Client: The target is putative regulatory protein E7454_04635 from Eubacteriales.

Target sequence: MKLMNIGFGSMIAASRLLAIVTPDSAPIKRLVQEARDRGMLIDASYGHKTKTVLLMDTDHIILSAVAPETLSARWTEGQEGEE

Starting minibinder: EKLKPISVIVVSENIANASEKILERLMNLLIDILEEKLKGNPKLLKKAKEYIRKMFKERNIKEFKLPIYALEDGTPVEYVKFKKNGTEKIIYKQ

Predicted starting complex, target first:
């Protein structure tokens, strides 16, 4: 299982990541609030500005202060390491 | 001309293993984002929605970035992320 760093020492399993999106749209803001209300929100931004919202195959929503381009590159590297 | 990112969407090939409920939620989310970001370009919006629905229906999803950029006047453009030489370049319409 490959782990990817999503900021401040937080790690996720790259194989469980479904999507990397920006938090700048109303549908994403609603999704985040719904996840918070369901107890499925994981805030890994540690008080910094959220730059990325991560959707997991476990129905969790994760907030990260790492730029989406950086997380995308880390996901790609983790996937290559699987092989 | 100068391009500005307005959205970054990356869809993992892991999506084939997600439950049907999660896949439907993700597909609807991506479509809702596209409707917001591409409302000024109905032809591109129609094509992007068809692409997303096909990807989810076939469950043959590859990682892709659908960065949606706009010219300085707000005109939406479509591009595919390209190979870099220390920089990322934009290829219009793939």
């Amino acid at each position: 299982m490959k782990l990817m760093n999503i900021g401040f020492g937080s790690m996720i399993a790259a194989s469980r990541l479904l999507a990397i999106v920006t938090p700048d749209s109303a549908p994403i803001k609603r999704l985040v609030q719904e996840a918070r209300d369901r107890g499925m929100l994981i805030d890994a931004s540690y008080g910094h500005k959220t730059k990325t919202v991560l959707l997991m195959d476990t129905d969790h929503i994760i907030l990260s202060a790492v730029a989406p381009e950086t997380l995308s590159a880390r996901w790609t590297e983790g996937q290559e390491g699987e092989e | 001309e100068k391009l500005k990112p307005i959205s970054v969407i990356v869809v993992s090939e892991n999506i084939a293993n997600a439950s049907e409920k999660i896949l439907e939620r993700l597909m609807n989310l991506l479509i809702d984002i596209l409707e917001e970001k591409l409302k000024g370009n109905p032809k591109l919006l129609k094509k992007a929605k068809e692409y997303i629905r096909k990807m989810f229906k076939e469950r043959n999803i590859k990682e892709f970035k659908l960065p949606i950029y706009a010219l300085e006047d707000g005109t939406p453009v479509e591009y595919v992320k390209f190979k870099k030489n220390g920089t990322e370049k934009i290829i219009y319409k793939q």

Consultant: All structures and outcomes here are computed, not measured.

Client: Together, p.Pro5Gln, p.Val8Tyr and p.Val10Glu would impair recognition of the target. True?

Consultant: Not true; predicted recognition improves greatly, making this the incumbent. All three lie in the binder's first strand. Val8 rested against target Pro68; the larger Tyr8 also reaches Ile20 and hydrogen-bonds through its backbone to Thr22. Glu10 keeps valine's contacts with target Ile20, adding Trp75 and a hydrogen bond to Ser72. Gln5 merely grazes target Glu69. Fuller strand pairing plausibly helps, though no single mutation can take the credit.

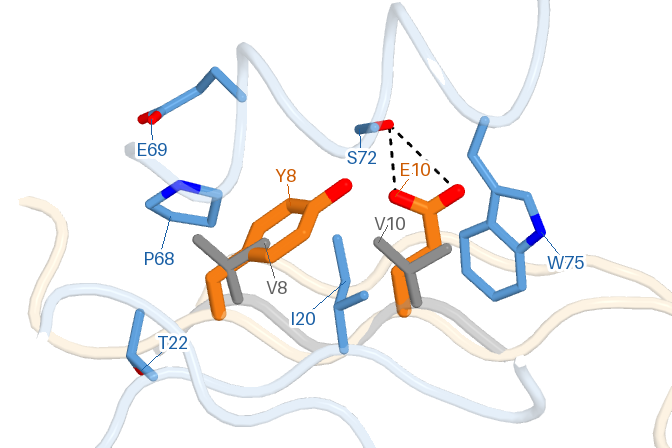
Binder mutations p.Val8Tyr and p.Val10Glu, old side chains gray and new orange, with target Ile20, Thr22, Pro68, Ser72 and Trp75 in blue. Only one of the repeated predictions is pictured each time, with dashes for its possible hydrogen bonds; the text follows the consensus of the predictions, so the two can differ.

Client: Do p.Tyr8Leu, p.Asn14Tyr and p.Leu29Ile weaken or strengthen the binder's grip?

Consultant: They weaken the predicted grip sharply, leaving no reliable bound arrangement. In the incumbent, Asn14 in the first helix hydrogen-bonds to the target backbone at Ala14, Ser15 and Leu17, while Leu29 in the second nestles against target Pro27, Ile28 and Leu31. Losing that amide, reshaping that leucine or removing the Tyr8 ring could each be responsible.

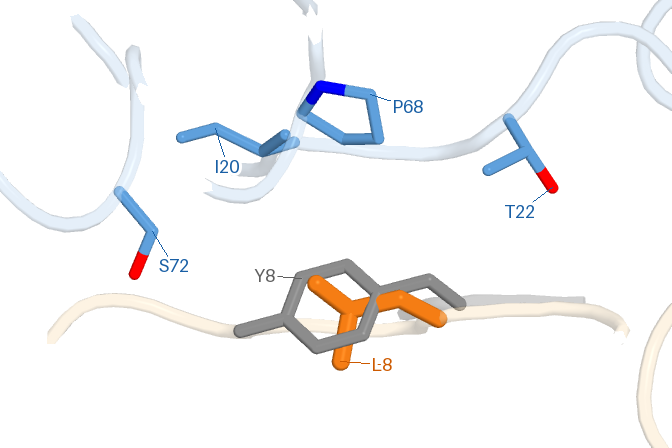
Binder mutation p.Tyr8Leu near target Ile20, Thr22, Pro68 and Ser72.

Client: What would you expect p.Glu10Asp, p.Leu26Asp and p.Leu29Tyr to do to binding strength?

Consultant: Probably weaken it severely; the variant has no dependable modelled placement. Leu26, in the binder's second helix, lay against target Ala19, so aspartate may bury a charge. Tyrosine could crowd Leu29's hydrophobic site, and Asp10 may fall short of target Ser72. These possibilities cannot be separated.

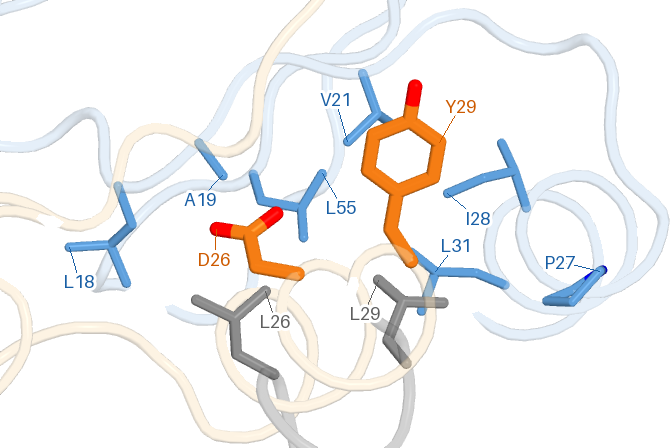
Binder mutations p.Leu29Tyr and p.Leu26Asp, laid onto the earlier design's pose, near target Ala19, Pro27, Ile28 and Leu31.

Client: The pair p.Ser7Ala and p.Lys84Arg would impair recognition. True?

Consultant: Not true; computed recognition improves, and this becomes the incumbent. Ser7, in the binder's first strand, hydrogen-bonded to target Thr22, which alanine only brushes. Position 84, in the third strand, has no lasting target contact with either side chain. That hydrogen bond seems dispensable, but the contacts don't explain the gain.

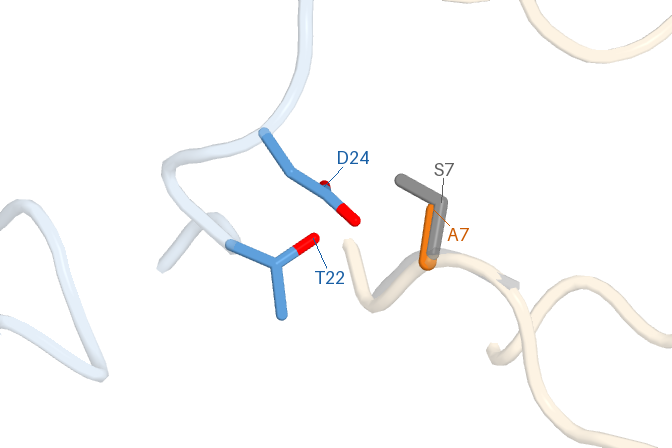
Binder mutation p.Ser7Ala beside target Thr22 and Asp24.

Client: Does p.Tyr8Val weaken or strengthen the grip?

Consultant: It weakens it greatly in the prediction. Binder Tyr8 lay across target Ile20, Pro68 and Glu69, its backbone bonded to Thr22. Valine makes only glancing contacts, and binder Glu10 loses its packing against Ile20. This round isolates position 8, suggesting that the broad ring holds this stretch of strand in place.

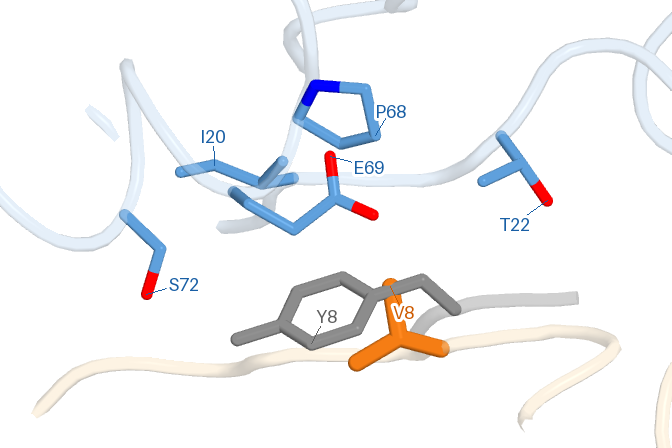
Binder mutation p.Tyr8Val among target Ile20, Thr22, Pro68 and Glu69.

Client: What should p.Tyr8Gln do to binding, if anything?

Consultant: Probably weaken it greatly. Glutamine only skims the target residues that tyrosine engaged, the backbone bonds to Thr22 are no longer steady, and binder Gln5 loses the hydrogen bond to target Glu69 that it makes in the incumbent. Length and polarity apparently cannot replace a flat aromatic surface.

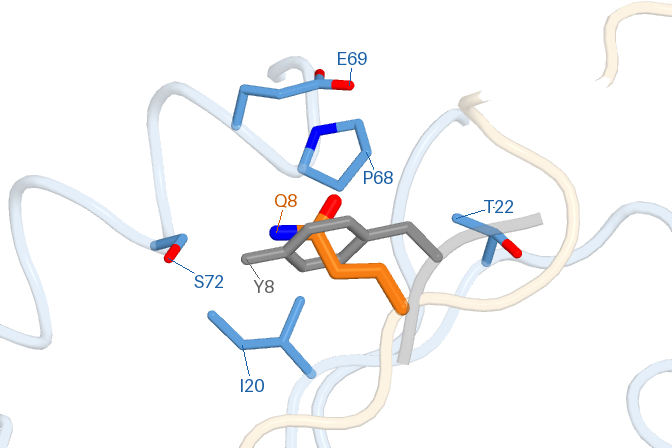
Binder mutation p.Tyr8Gln among target Ile20, Thr22, Pro68, Glu69 and Ser72.

Client: The mutation p.Ile90Ala would impair recognition. True?

Consultant: Not true; modelled recognition improves, so it is carried forward. Position 90, in the binder's fourth strand, has no persistent target contact before or after. Elsewhere, binder Leu26 gains contact with target Leu18. The smaller side chain might let the fold settle differently, but that is inference.

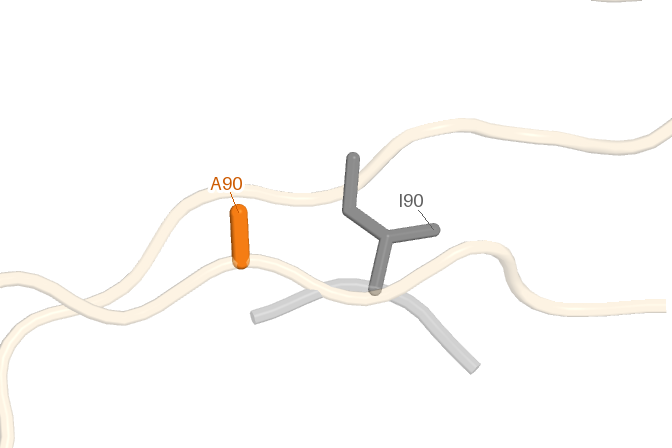
Binder mutation p.Ile90Ala, with no target residue close enough to draw.

Client: Do p.Glu36Asp and p.Lys93Glu loosen or tighten the grip?

Consultant: They loosen the predicted grip. In the binder's second helix, Asp36 keeps glutamate's contact with target Ser25 and its hydrogen bond to the Ala26 backbone, and adds Pro27. Position 93, in the fourth strand, stays out of contact. However, binder Ala18 and Leu26 lose target Leu18, and Tyr8 loses Glu69, which may outweigh the addition.

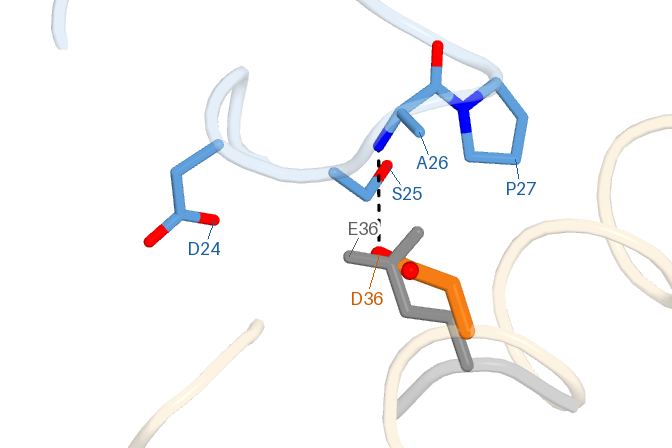
Binder mutation p.Glu36Asp beside target Ser25, Ala26 and Pro27.

Client: What do you expect from p.Gly74Lys?

Consultant: Probably much weaker binding. Neither residue at this third-strand position of the binder steadily touches the target, so contacts offer no explanation. Glycine permits backbone angles and tight spaces that lysine tolerates poorly, so the fold may suffer.

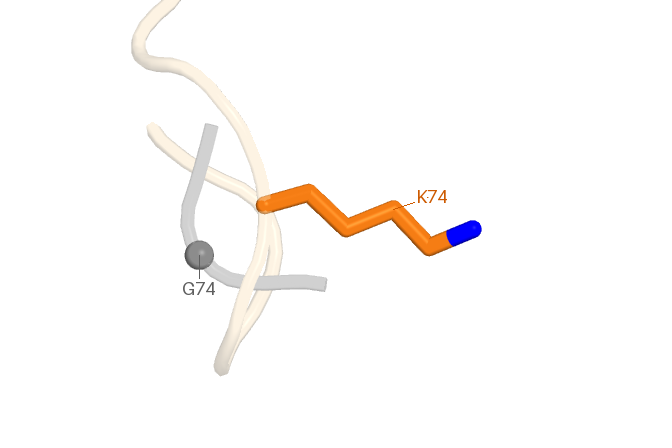
Binder mutation p.Gly74Lys, with no target residue near enough to show.

Client: Recognition would be impaired by p.Ile22Thr. True?

Consultant: Not true; predicted recognition stays about steady, and the incumbent stands. Ile22, in the binder's second helix, leaned on target Asp59; the smaller, more polar threonine just grazes Asp59 and Leu18. Binder Arg25 also loses its salt bridge to Asp59, suggesting that these contacts contribute little.

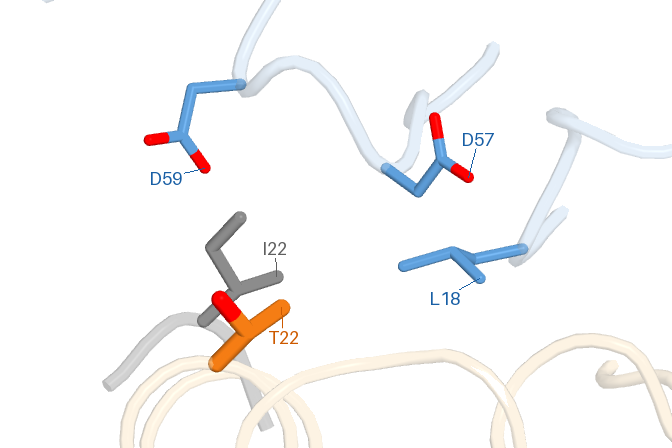
Binder mutation p.Ile22Thr near target Leu18, Asp57 and Asp59.

Client: Do p.Ile9Trp, p.Glu10Ser and p.Ile33Ala weaken or strengthen the hold on the target?

Consultant: They weaken the computed hold considerably. Trp9 meets target Val21 as isoleucine did. Ser10 keeps the hydrogen bonds to target Ile20 and Ser72 but loses glutamate's packing against Ile20 and Trp75. In the second helix, Ala33 gives up isoleucine's close fit with target Pro27 and Ile28. Binder Tyr8 also trades target Ile20 for Ser72, while Lys37 gains a salt bridge to Asp24. Lost nonpolar contact is a plausible cause, though no mutation is isolated.

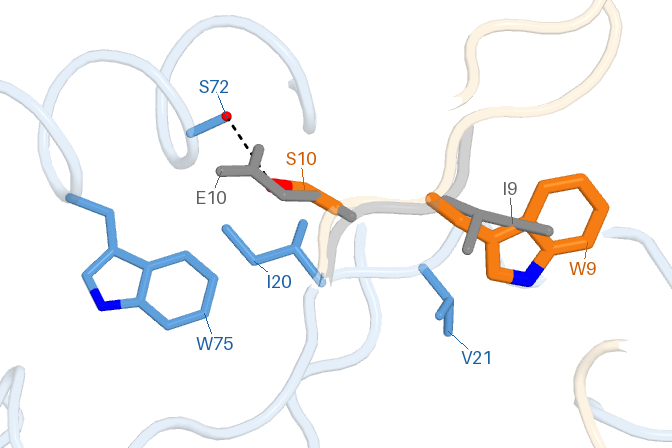
Binder mutations p.Glu10Ser and p.Ile9Trp with target Ile20, Val21, Ser72 and Trp75.

Client: What would p.Ile22Thr with p.Glu36Asp do to binding strength?

Consultant: Probably weaken it. Binder Thr22 lets go of target Asp59 and only brushes Leu18, while Asp36 again keeps glutamate's contacts and adds Pro27. Binder Ala18 and Leu26 both lose target Leu18. Since the threonine alone was about neutral, suspicion falls on the aspartate.

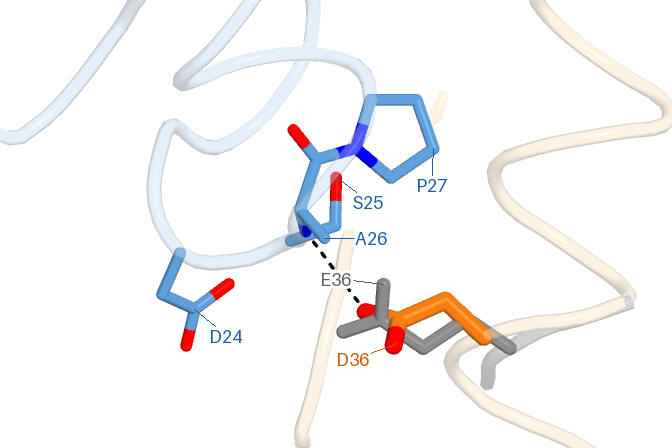
Binder mutation p.Glu36Asp with target Asp24, Ser25, Ala26 and Pro27.

Client: On its own, p.Glu36Asp would impair recognition. True?

Consultant: True, recognition is predicted to decline. Asp36 again touches target Ser25, Ala26 and Pro27, but binder Ile33 exchanges Pro27 for Val21, and Tyr8 loses Glu69. Perhaps the shorter side chain keeps its hydrogen bond only by shifting the helix, at a cost to other contacts.

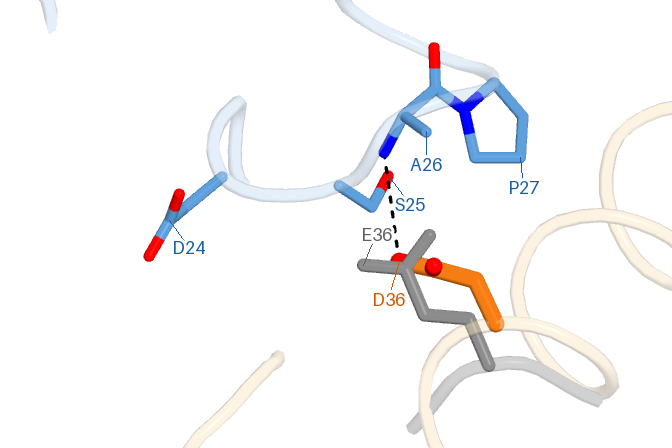
Binder mutation p.Glu36Asp next to target residues Asp24 through Pro27.

Client: Does p.Lys57Ser weaken or strengthen the grip?

Consultant: Neither; the modelled grip is essentially unchanged, so the incumbent stays. Position 57, in the binder's third helix, makes no steady target contact either way, and its positive charge appears unimportant.

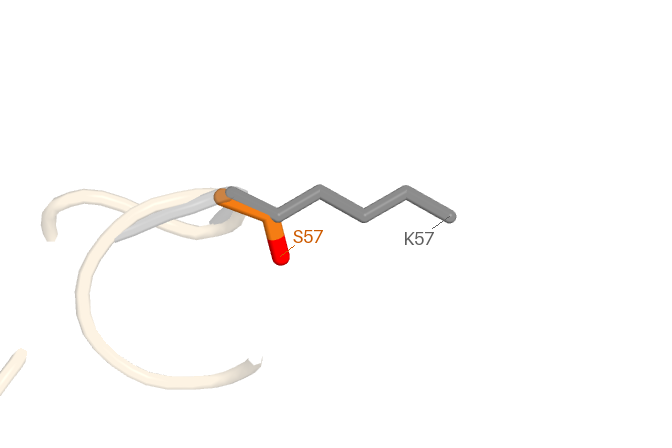
Binder mutation p.Lys57Ser, with no target residue within drawing range.

Client: How would you expect p.Gln5His and p.Ile22His to affect binding?

Consultant: They probably weaken it. His5 preserves the hydrogen bond to target Glu69. His22 keeps isoleucine's contact with target Asp59 and also touches Asp57, hydrogen-bonding to its backbone. Binder Lys37 gains a salt bridge to target Asp24, but Ile9 loses Val21 and Lys65 loses its hydrogen bond to Ser72. The new polar contacts may not repay those losses around the strands.

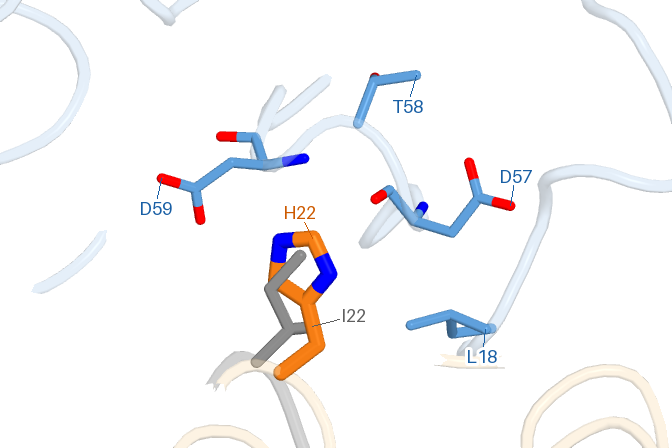
Binder mutation p.Ile22His near target Leu18, Asp57, Thr58 and Asp59.

Client: The mutation p.Leu30Lys would impair recognition. True?

Consultant: True, and severely: no credible complex is predicted. Leu30, in the binder's second helix, only grazed target Val21, so lost direct contact hardly explains this. Lysine may put a charge in a nonpolar space that supports the helix or the interface.

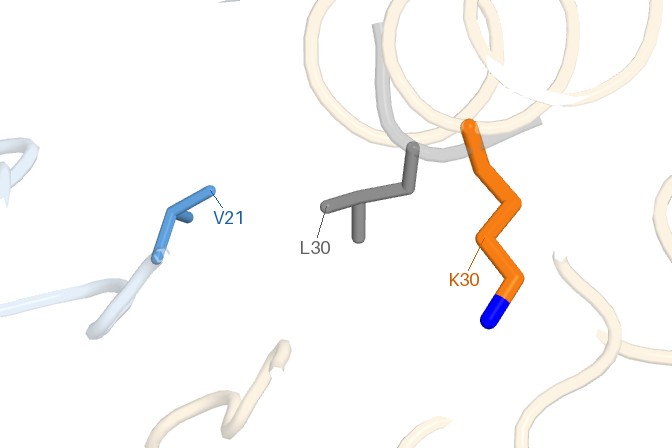
Binder mutation p.Leu30Lys beside target Val21.

Client: Do p.Asn17Lys and p.Lys83Phe weaken or strengthen the grip?

Consultant: They weaken the predicted grip. Neither binder position, 17 in the first helix or 83 in the third strand, holds a target contact before or after, so the interface doesn't account for the decline.

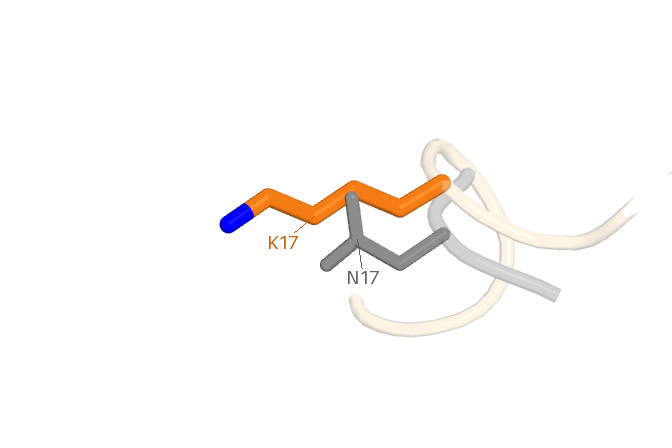
Binder mutation p.Asn17Lys, with no target residue close enough to appear.

Client: Which design is best overall?

Consultant: The incumbent from round seven, carrying p.Pro5Gln, p.Ser7Ala, p.Val8Tyr, p.Val10Glu, p.Lys84Arg and p.Ile90Ala. It is predicted to bind far better than the starting design, with a confidently modelled interface.

Its sequence: EKLKQIAYIEVSENIANASEKILERLMNLLIDILEEKLKGNPKLLKKAKEYIRKMFKERNIKEFKLPIYALEDGTPVEYVKFKRNGTEKAIYKQ

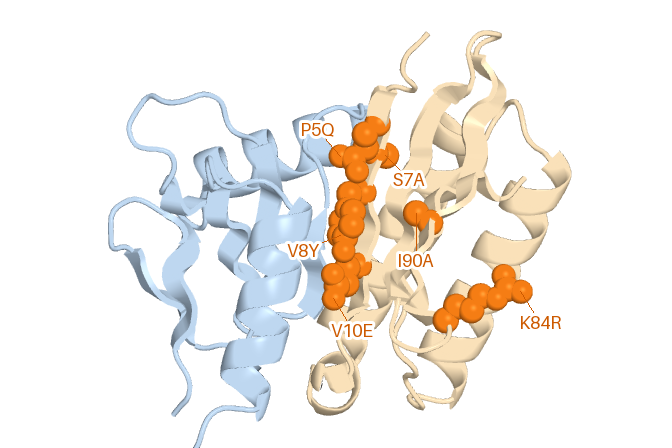
The whole final complex, target pale blue and binder pale orange, with side chains that differ from the start as orange spheres.

Client: What does this target want from a binder?

Consultant: The predictions favor a strand whose backbone pairs with target Leu18, Ile20 and Thr22, through binder Ser12, Glu10 and Tyr8. The clearest preference is tyrosine at 8, its ring covering target Ile20 and Pro68. Position 10 appears to suit a long side chain that reaches target Trp75 and hydrogen-bonds to Ser72, and position 14 an amide that bonds to the target backbone, though neither was changed alone.

Along the binder's second helix, they favor glutamate over aspartate at 36 and leucine over lysine at 30. Hydrophobic Leu26 covers target Leu18 and Ala19, while Leu29 and Ile33 meet Pro27 and Ile28; the evidence for keeping these three comes from combined mutations. Away from the interface, they favor Gly74 and Ala90.

They argue against valine or glutamine at 8, charges among the helix's hydrophobic residues, and new polar contacts that come at the expense of existing packing.